Substitutions in a minibinder against a DUF11 protein

The target is a DUF11 domain-containing protein from Geomonas silvestris, possibly just one of its domains.

Target sequence: MNAAILVSEAVRNLTKGGVFATSASVLPGELLEYRMSVTNAGTLPASSVTLTSPLPGNSSTVPSTLRISTSPSGDGPPCAAALCGTLQGAAGNLVARLGSGATESSGGTLQPGKTLYVFFRVKVE

Starting binder sequence: MKYKVTLKSGQEVISNDPVGFPKYNPEDEEDDNMTVYLPPPVVIAELPNGEKLESLPSDIVSEEEL

A model of the two together, with the target as the first chain:
Amino acid sequence: MNAAILVSEAVRNLTKGGVFATSASVLPGELLEYRMSVTNAGTLPASSVTLTSPLPGNSSTVPSTLRISTSPSGDGPPCAAALCGTLQGAAGNLVARLGSGATESSGGTLQPGKTLYVFFRVKVE
Amino acid sequence: MKYKVTLKSGQEVISNDPVGFPKYNPEDEEDDNMTVYLPPPVVIAELPNGEKLESLPSDIVSEEEL
Repeated sequence: MNAAILVSEAVRNLTKGGVFATSASVLPGELLEYRMSVTNAGTLPASSVTLTSPLPGNSSTVPSTLRISTSPSGDGPPCAAALCGTLQGAAGNLVARLGSGATESSGGTLQPGKTLYVFFRVKVE
Repeated sequence: MKYKVTLKSGQEVISNDPVGFPKYNPEDEEDDNMTVYLPPPVVIAELPNGEKLESLPSDIVSEEEL
């Protein structure tokens, strides 16, 4: 197969020190951290790579917590919005524009065999 | 390090990095006030020939380190 983009998702309760899993138990006021991975498992470069994720209901994103990393850990600095994408509206979606040459309006290029991890945090209301 | 990723279609692909991590699936029952799930993201991308791809987390069934 010469075309394969893979995506995965996980969430952890950051306040309770939980691990990334398919779900998390949470109380109002606590912080969650979401991690999504995007992998080009094909043999061709992928361009215009864009991840769109719905935001969880009854929550608000924590400003300046969007990160893109080559590591599945939660470590690393937040990236600049122009390189990482933006959050769309209060009740809208996270939009991350990924890869080399990404802009606020266009996804970039993800080379074969490469993975990027997108992190953001929300506060449960 | 290489990972064999099995898709819902039965197709297998090789990844150089770990892709998905649900090694643990918590029970669906809640032990606190509320359980949250990740609403599924969508990834779109384009190949050099103009073909468009759309990928979902549910496309993946398993991941195995080789």

All structures and binding changes described here are computed predictions, and none has been checked by measurement.

1. Q: What does D17L do in a binder loop? A: Predicted binding is much weaker than for the starting design, our first reference. D17 rests against target T115 and hydrogen-bonds to its backbone. Leucine's side chain cannot make that bond, which may be why the variant cannot be placed reliably on the target.

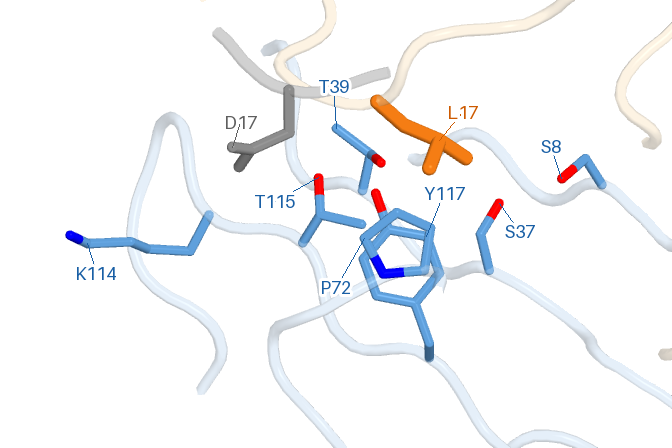
D17L overlaid on the reference pose near target T115 and Y117, with the old side chain gray, the new one orange and target residues blue. Only one of the repeated predictions is pictured each time, with dashes for its possible hydrogen bonds; a bond that most other predictions lack is treated as absent in the text.

2. Q: How does A45L fare in the binder's fourth strand? A: Predicted affinity decreases sharply. A45 sets its methyl group against target V49, whereas the leucine variant has no dependable binding geometry. The site probably lacks room for a larger side chain.

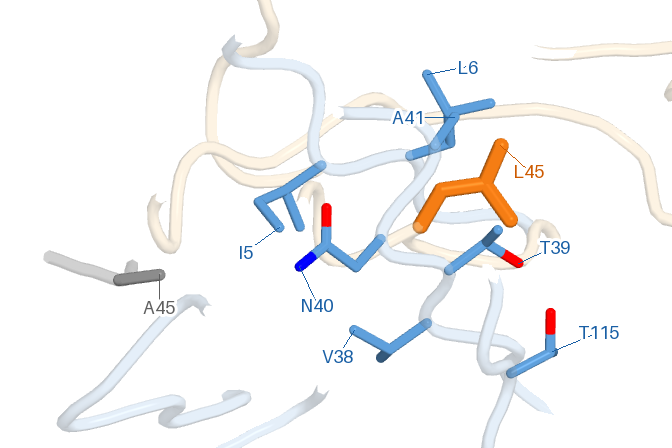
A45L overlaid on the reference pose, with target I5, L6, V38 and A41.

3. Q: What about I44M, one position earlier? A: It is predicted to be neutral. Both residues pair with target T50 through backbone hydrogen bonding, which needs no particular side chain. Binder V36 loses contact with target V26 at little apparent cost, and the reference stays.

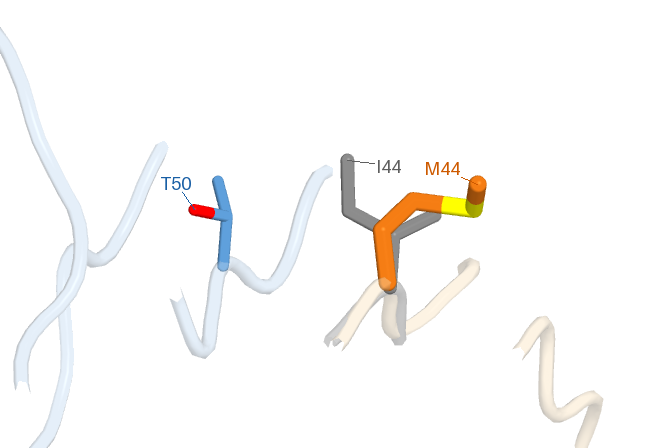
I44M beside target T50.

4. Q: What happens with P39M, in the loop before that strand? A: Predicted binding is far weaker. P39 lies against target P54, and with methionine the model finds no convincing complex. Proline restricts the backbone, so a flexible replacement may cost the loop its shape as well as this contact.

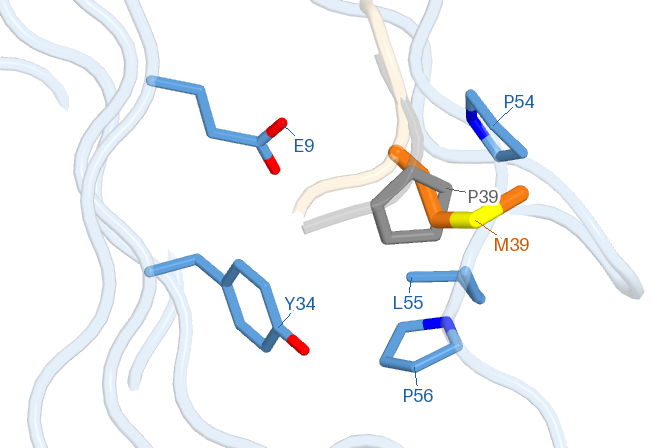
P39M with target Y34, P54 and P56.

5. Q: What comes of M34Q/V42T, in the third and fourth strands? A: Predicted affinity increases. Both positions keep their backbone pairing, 34 with target V26 and 42 with target T52, though Q34 gives up methionine's side-chain contact with V26. Elsewhere, binder N16 gains a hydrogen bond to the backbone of target G113, P18 meets target P72, and L38 reaches target V11, while V36 and S55 lose some packing. More polar side chains may suit these strand positions, but neither substitution can be credited alone. This variant becomes the reference.

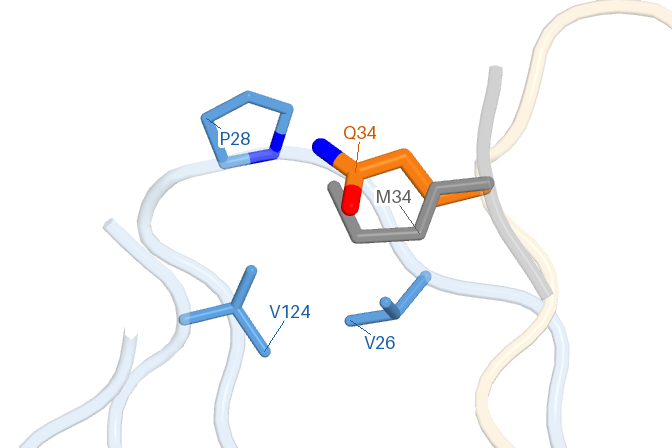
M34Q with target V26, P28 and V124.

6. Q: How does the loop pair K23R/L56M compare? A: It is predicted to weaken binding. K23 pairs its backbone with target T22, while R23 only grazes that stretch. Position 56 is marginal to target V7 with either residue. Despite gains elsewhere, the new P18 and L38 contacts disappear. The lost backbone pairing is a plausible cause, though the substitutions were not separated.

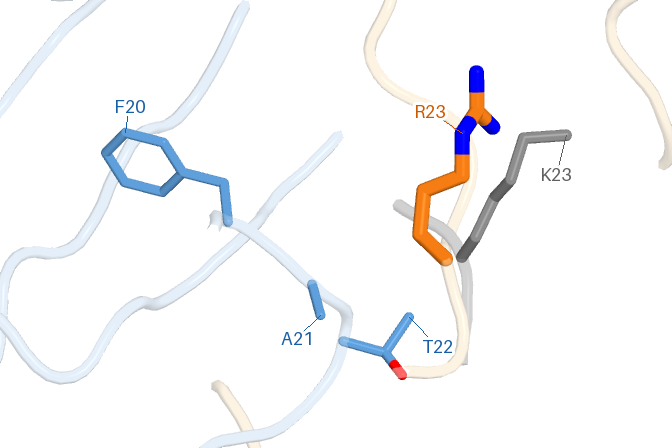
K23R alongside target F20, A21 and T22.

7. Q: What is the effect of N16S in a binder loop? A: Predicted affinity decreases. N16 hydrogen-bonds to the backbone of target G113, but S16 makes no lasting contact. Serine is polar too, yet probably too short to span the gap. A new bond from binder N33 to target K16 does not make up the difference.

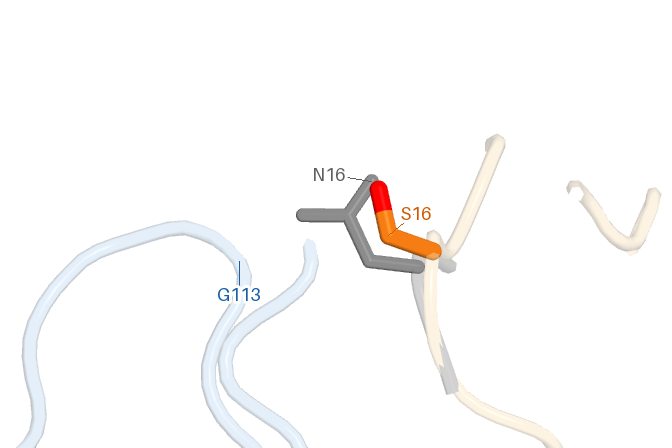
N16S near target G113.

8. Q: And D17S/V19Q, in the same loop? A: The pair is predicted to be strongly deleterious. In the reference, D17 touches target T115 and the backbone of V19 hydrogen-bonds to target S8 and S37. The variant has no trustworthy pose. Either change could be responsible, though the D17L result suggests that losing aspartate contributes.

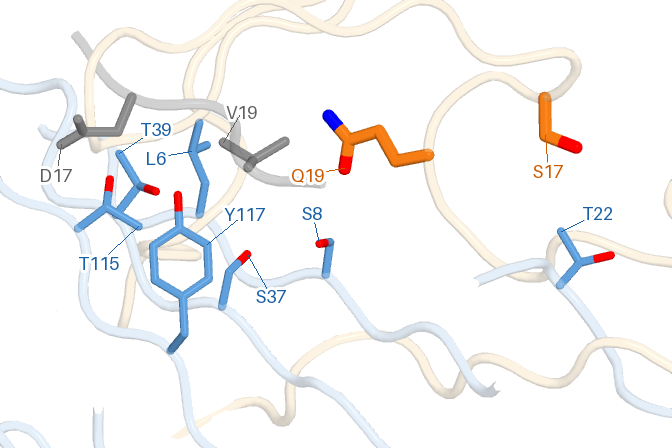
D17S/V19Q overlaid on the reference pose, with target S8, S37 and T115.

9. Q: What does P41A do just ahead of the fourth strand? A: Predicted binding is stronger. P41 sits against target E9, M36, L51 and S53, which alanine only brushes. Its neighbors gain, however: binder P39 now contacts target M36, and P40 contacts target P54. Binder V19 also trades its hydrogen bond to target S8 for packing. Removing the ring may let the preceding prolines settle more closely. The new reference carries M34Q/P41A/V42T.

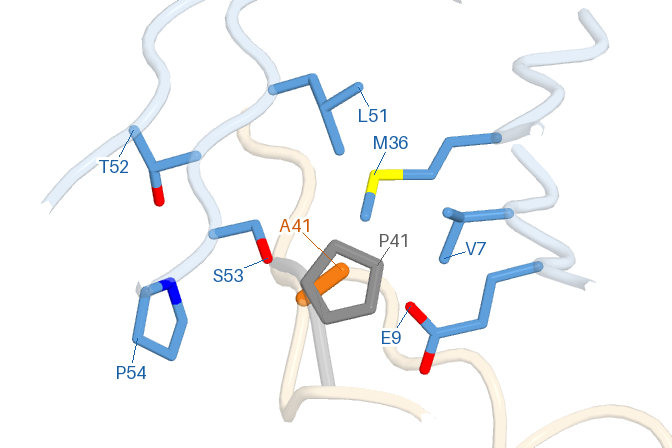
P41A with target E9, M36, L51, S53 and P54.

10. Q: Where does F21L/D28E, another loop pair, leave binding? A: Predicted affinity is essentially unchanged. Binder position 21 hardly reaches target S8 with either side chain. D28 touches target A24 and bonds through its backbone to target S25, while E28 keeps only a glancing contact with S25. Those interactions may be dispensable, or offset as binder V19 meets target L6 and P22 meets target E9. Neither substitution is kept.

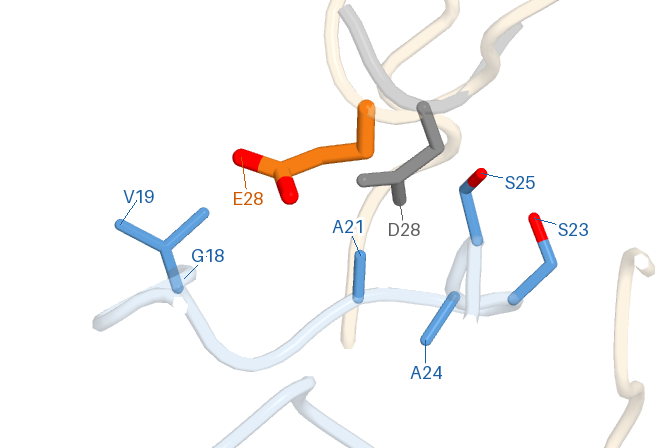
D28E near target A24 and S25.

11. Q: What follows from L38A, in the loop after the third strand? A: Predicted binding is weaker. L38 fits among target E9, A10, V11, T22 and Y34, and alanine retains only E9 and Y34. Binder P39 and P40 also lose the contacts gained with P41A. A methyl group appears too small to fill this largely nonpolar recess.

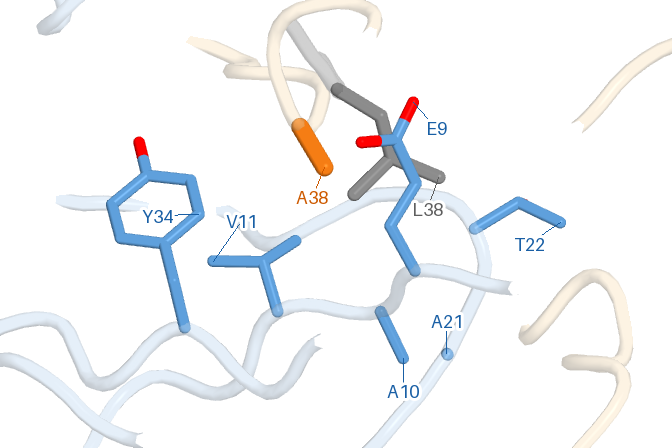
L38A among target E9, A10, V11, T22 and Y34.

12. Q: How does V43L fare in the fourth strand? A: It is predicted to be neutral. Leucine keeps valine's contacts with target V7, V38 and L51 and adds target I5, while binder V13 and P39 lose some packing. This hydrophobic patch seems to accept either aliphatic residue, and the reference keeps valine.

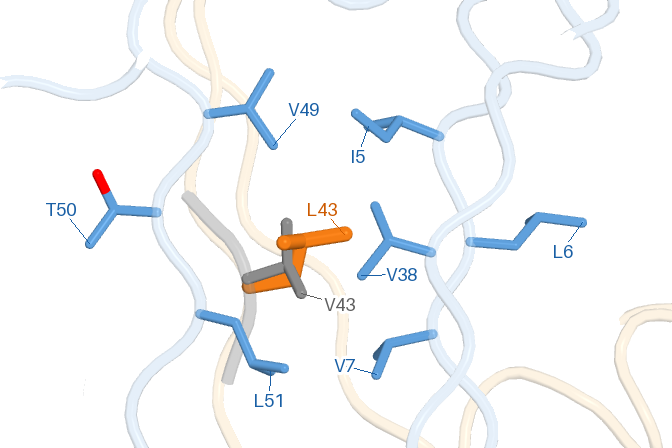
V43L among target I5, V7, V38 and L51.

13. Q: What does P57K do in the binder's final loop? A: Predicted affinity decreases steeply. Lysine touches target V7 and E9 just as proline does, so the local contacts do not explain the drop. Farther away, the hydrogen bonds from binder N16 to target G113 and binder K23 to target T22 vanish. Proline may help set how the whole binder sits.

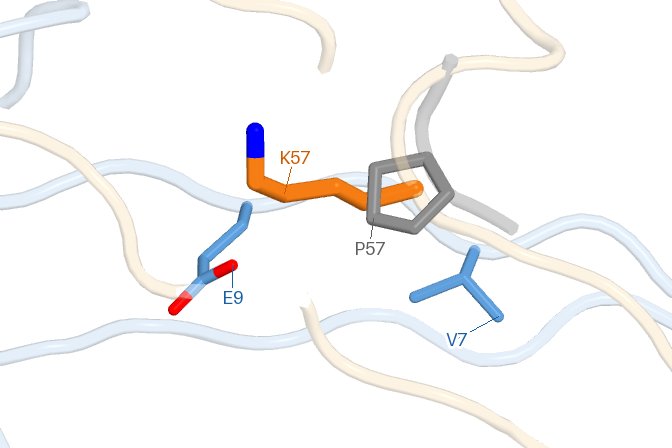
P57K beside target V7 and E9.

14. Q: What happens at position 38 with L38F? A: It is predicted to weaken binding. Phenylalanine keeps target E9 and Y34 but reaches toward M36 and F120, leaving A10, V11 and T22. Binder P39 and P40 lose packing as well. With both a smaller and a larger residue falling short, leucine's shape seems to matter more than hydrophobic bulk.

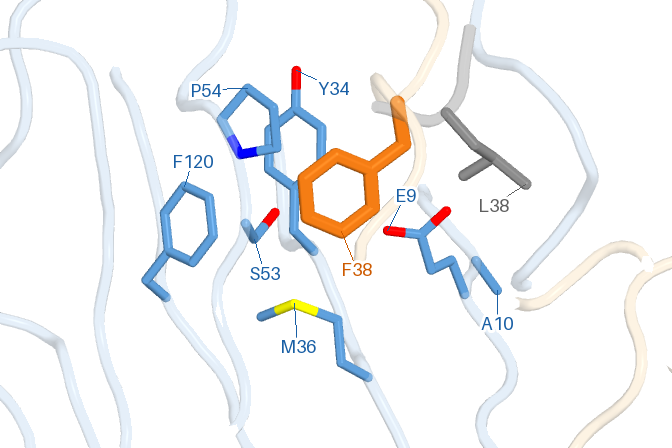
L38F with target E9, Y34, M36 and F120.

15. Q: What is the result of T35V/L38G? A: Predicted binding is much weaker. Binder position 35, in the third strand, only skims target S23 and A24 before and after. G38 has no side chain and loses leucine's close contacts. An empty recess and a looser loop would fit the other results at 38, but a contribution from T35V cannot be excluded.

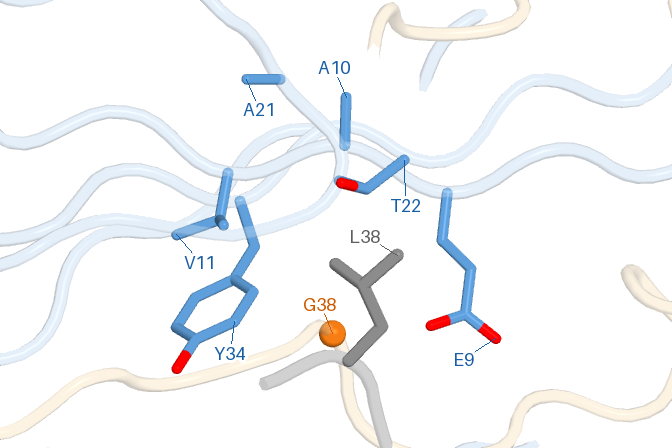
L38G with target E9, A10, V11, T22 and Y34.

16. Q: How does the loop substitution P22L turn out? A: It is predicted to be highly deleterious. P22 nestles against target A10, A21 and T22, whereas leucine makes only faint contact with target F20 and T22. Binder N16 and P18 also let go of target G113 and P72. The compact ring probably both fits this surface and holds the loop in position.

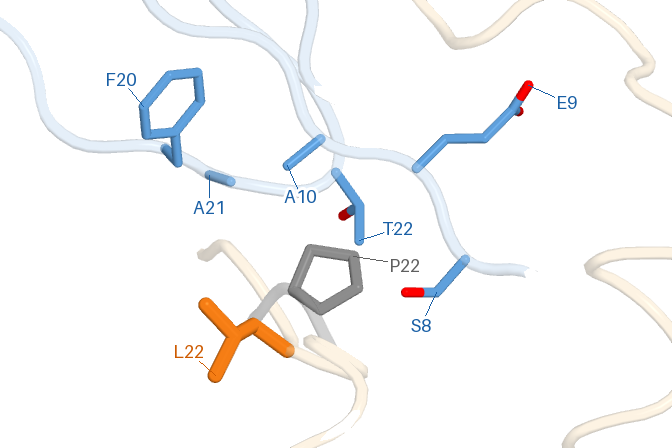
P22L near target A10, F20, A21 and T22.

17. Q: What does an aromatic residue do at 57, in P57F? A: Predicted affinity decreases greatly. Phenylalanine keeps target E9 but loses V7, and the N16 and K23 hydrogen bonds disappear, as with lysine. Similar damage from such different side chains suggests that what matters is proline's compact shape or backbone constraint.

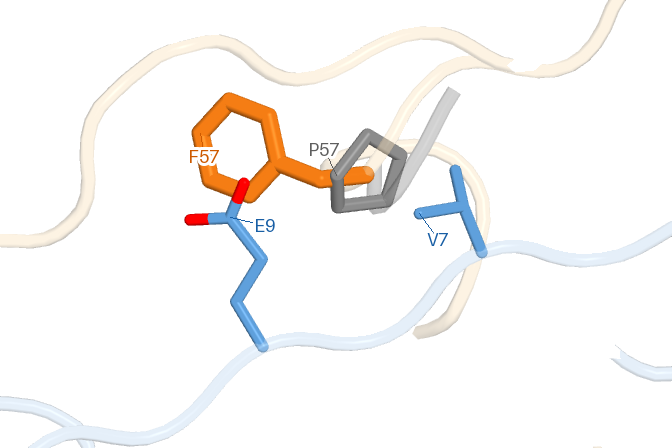
P57F beside target V7 and E9.

18. Q: What about V19N/P57Y, spanning two binder loops? A: Predicted binding is far weaker. In the reference, V19 touches target S8 and bonds through its backbone to target S37, while P57 meets target V7 and E9. No reliable complex emerges for the variant. Losing P57 could be enough, given the earlier results there, so the effect of V19N remains unknown.

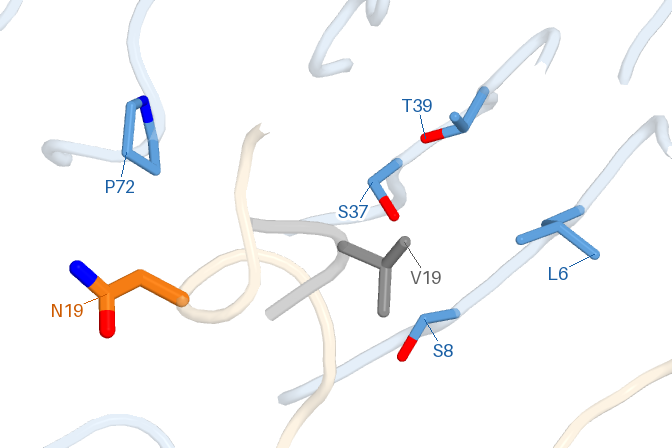
V19N overlaid on the reference pose, with target L6, S8 and S37.

The best design overall is M34Q/P41A/V42T, with a confidently modelled interface and much stronger predicted binding than the starting design.

Final binder sequence: MKYKVTLKSGQEVISNDPVGFPKYNPEDEEDDNQTVYLPPATVIAELPNGEKLESLPSDIVSEEEL

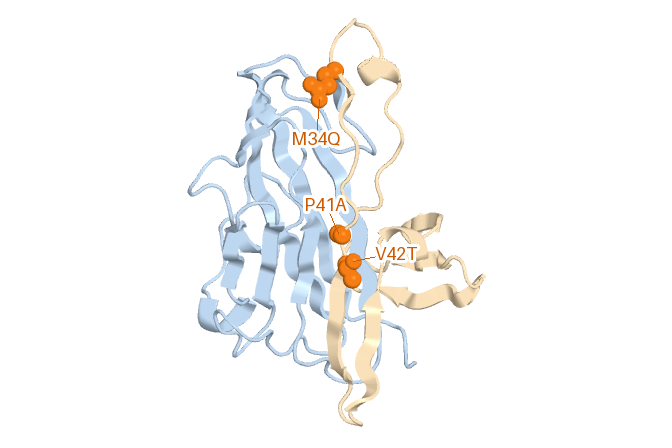
The final complex, with the target pale blue, the binder pale orange and the side chains that differ from the start as orange spheres.

So what does this target want from a binder? The predictions favor backbone pairing along its exposed strands: binder 34 and 36 with target V26 and A24, and binder 42, 44 and 46 with target T52, T50 and S47. Side chains have some latitude here, with Q34 and T42 favored as a pair and either isoleucine or methionine accepted at 44. Binder 43 suits valine or leucine against target V7, V38 and L51, while 45 does better with alanine than leucine against target V49.

In the binder's loops, the predictions favor leucine at 38 to fill the recess by target V11 and Y34, asparagine at 16 to reach target G113, and aspartate at 17 beside target T115. V19 and K23 are worth keeping, though they were only changed alongside other residues. The models argue against shrinking or enlarging L38 and against replacing the prolines at 22, 39 and 57. Each proline needs judging in its own setting, however: at 41, the predictions favor alanine, which makes less contact itself but appears to let its neighbors fit better.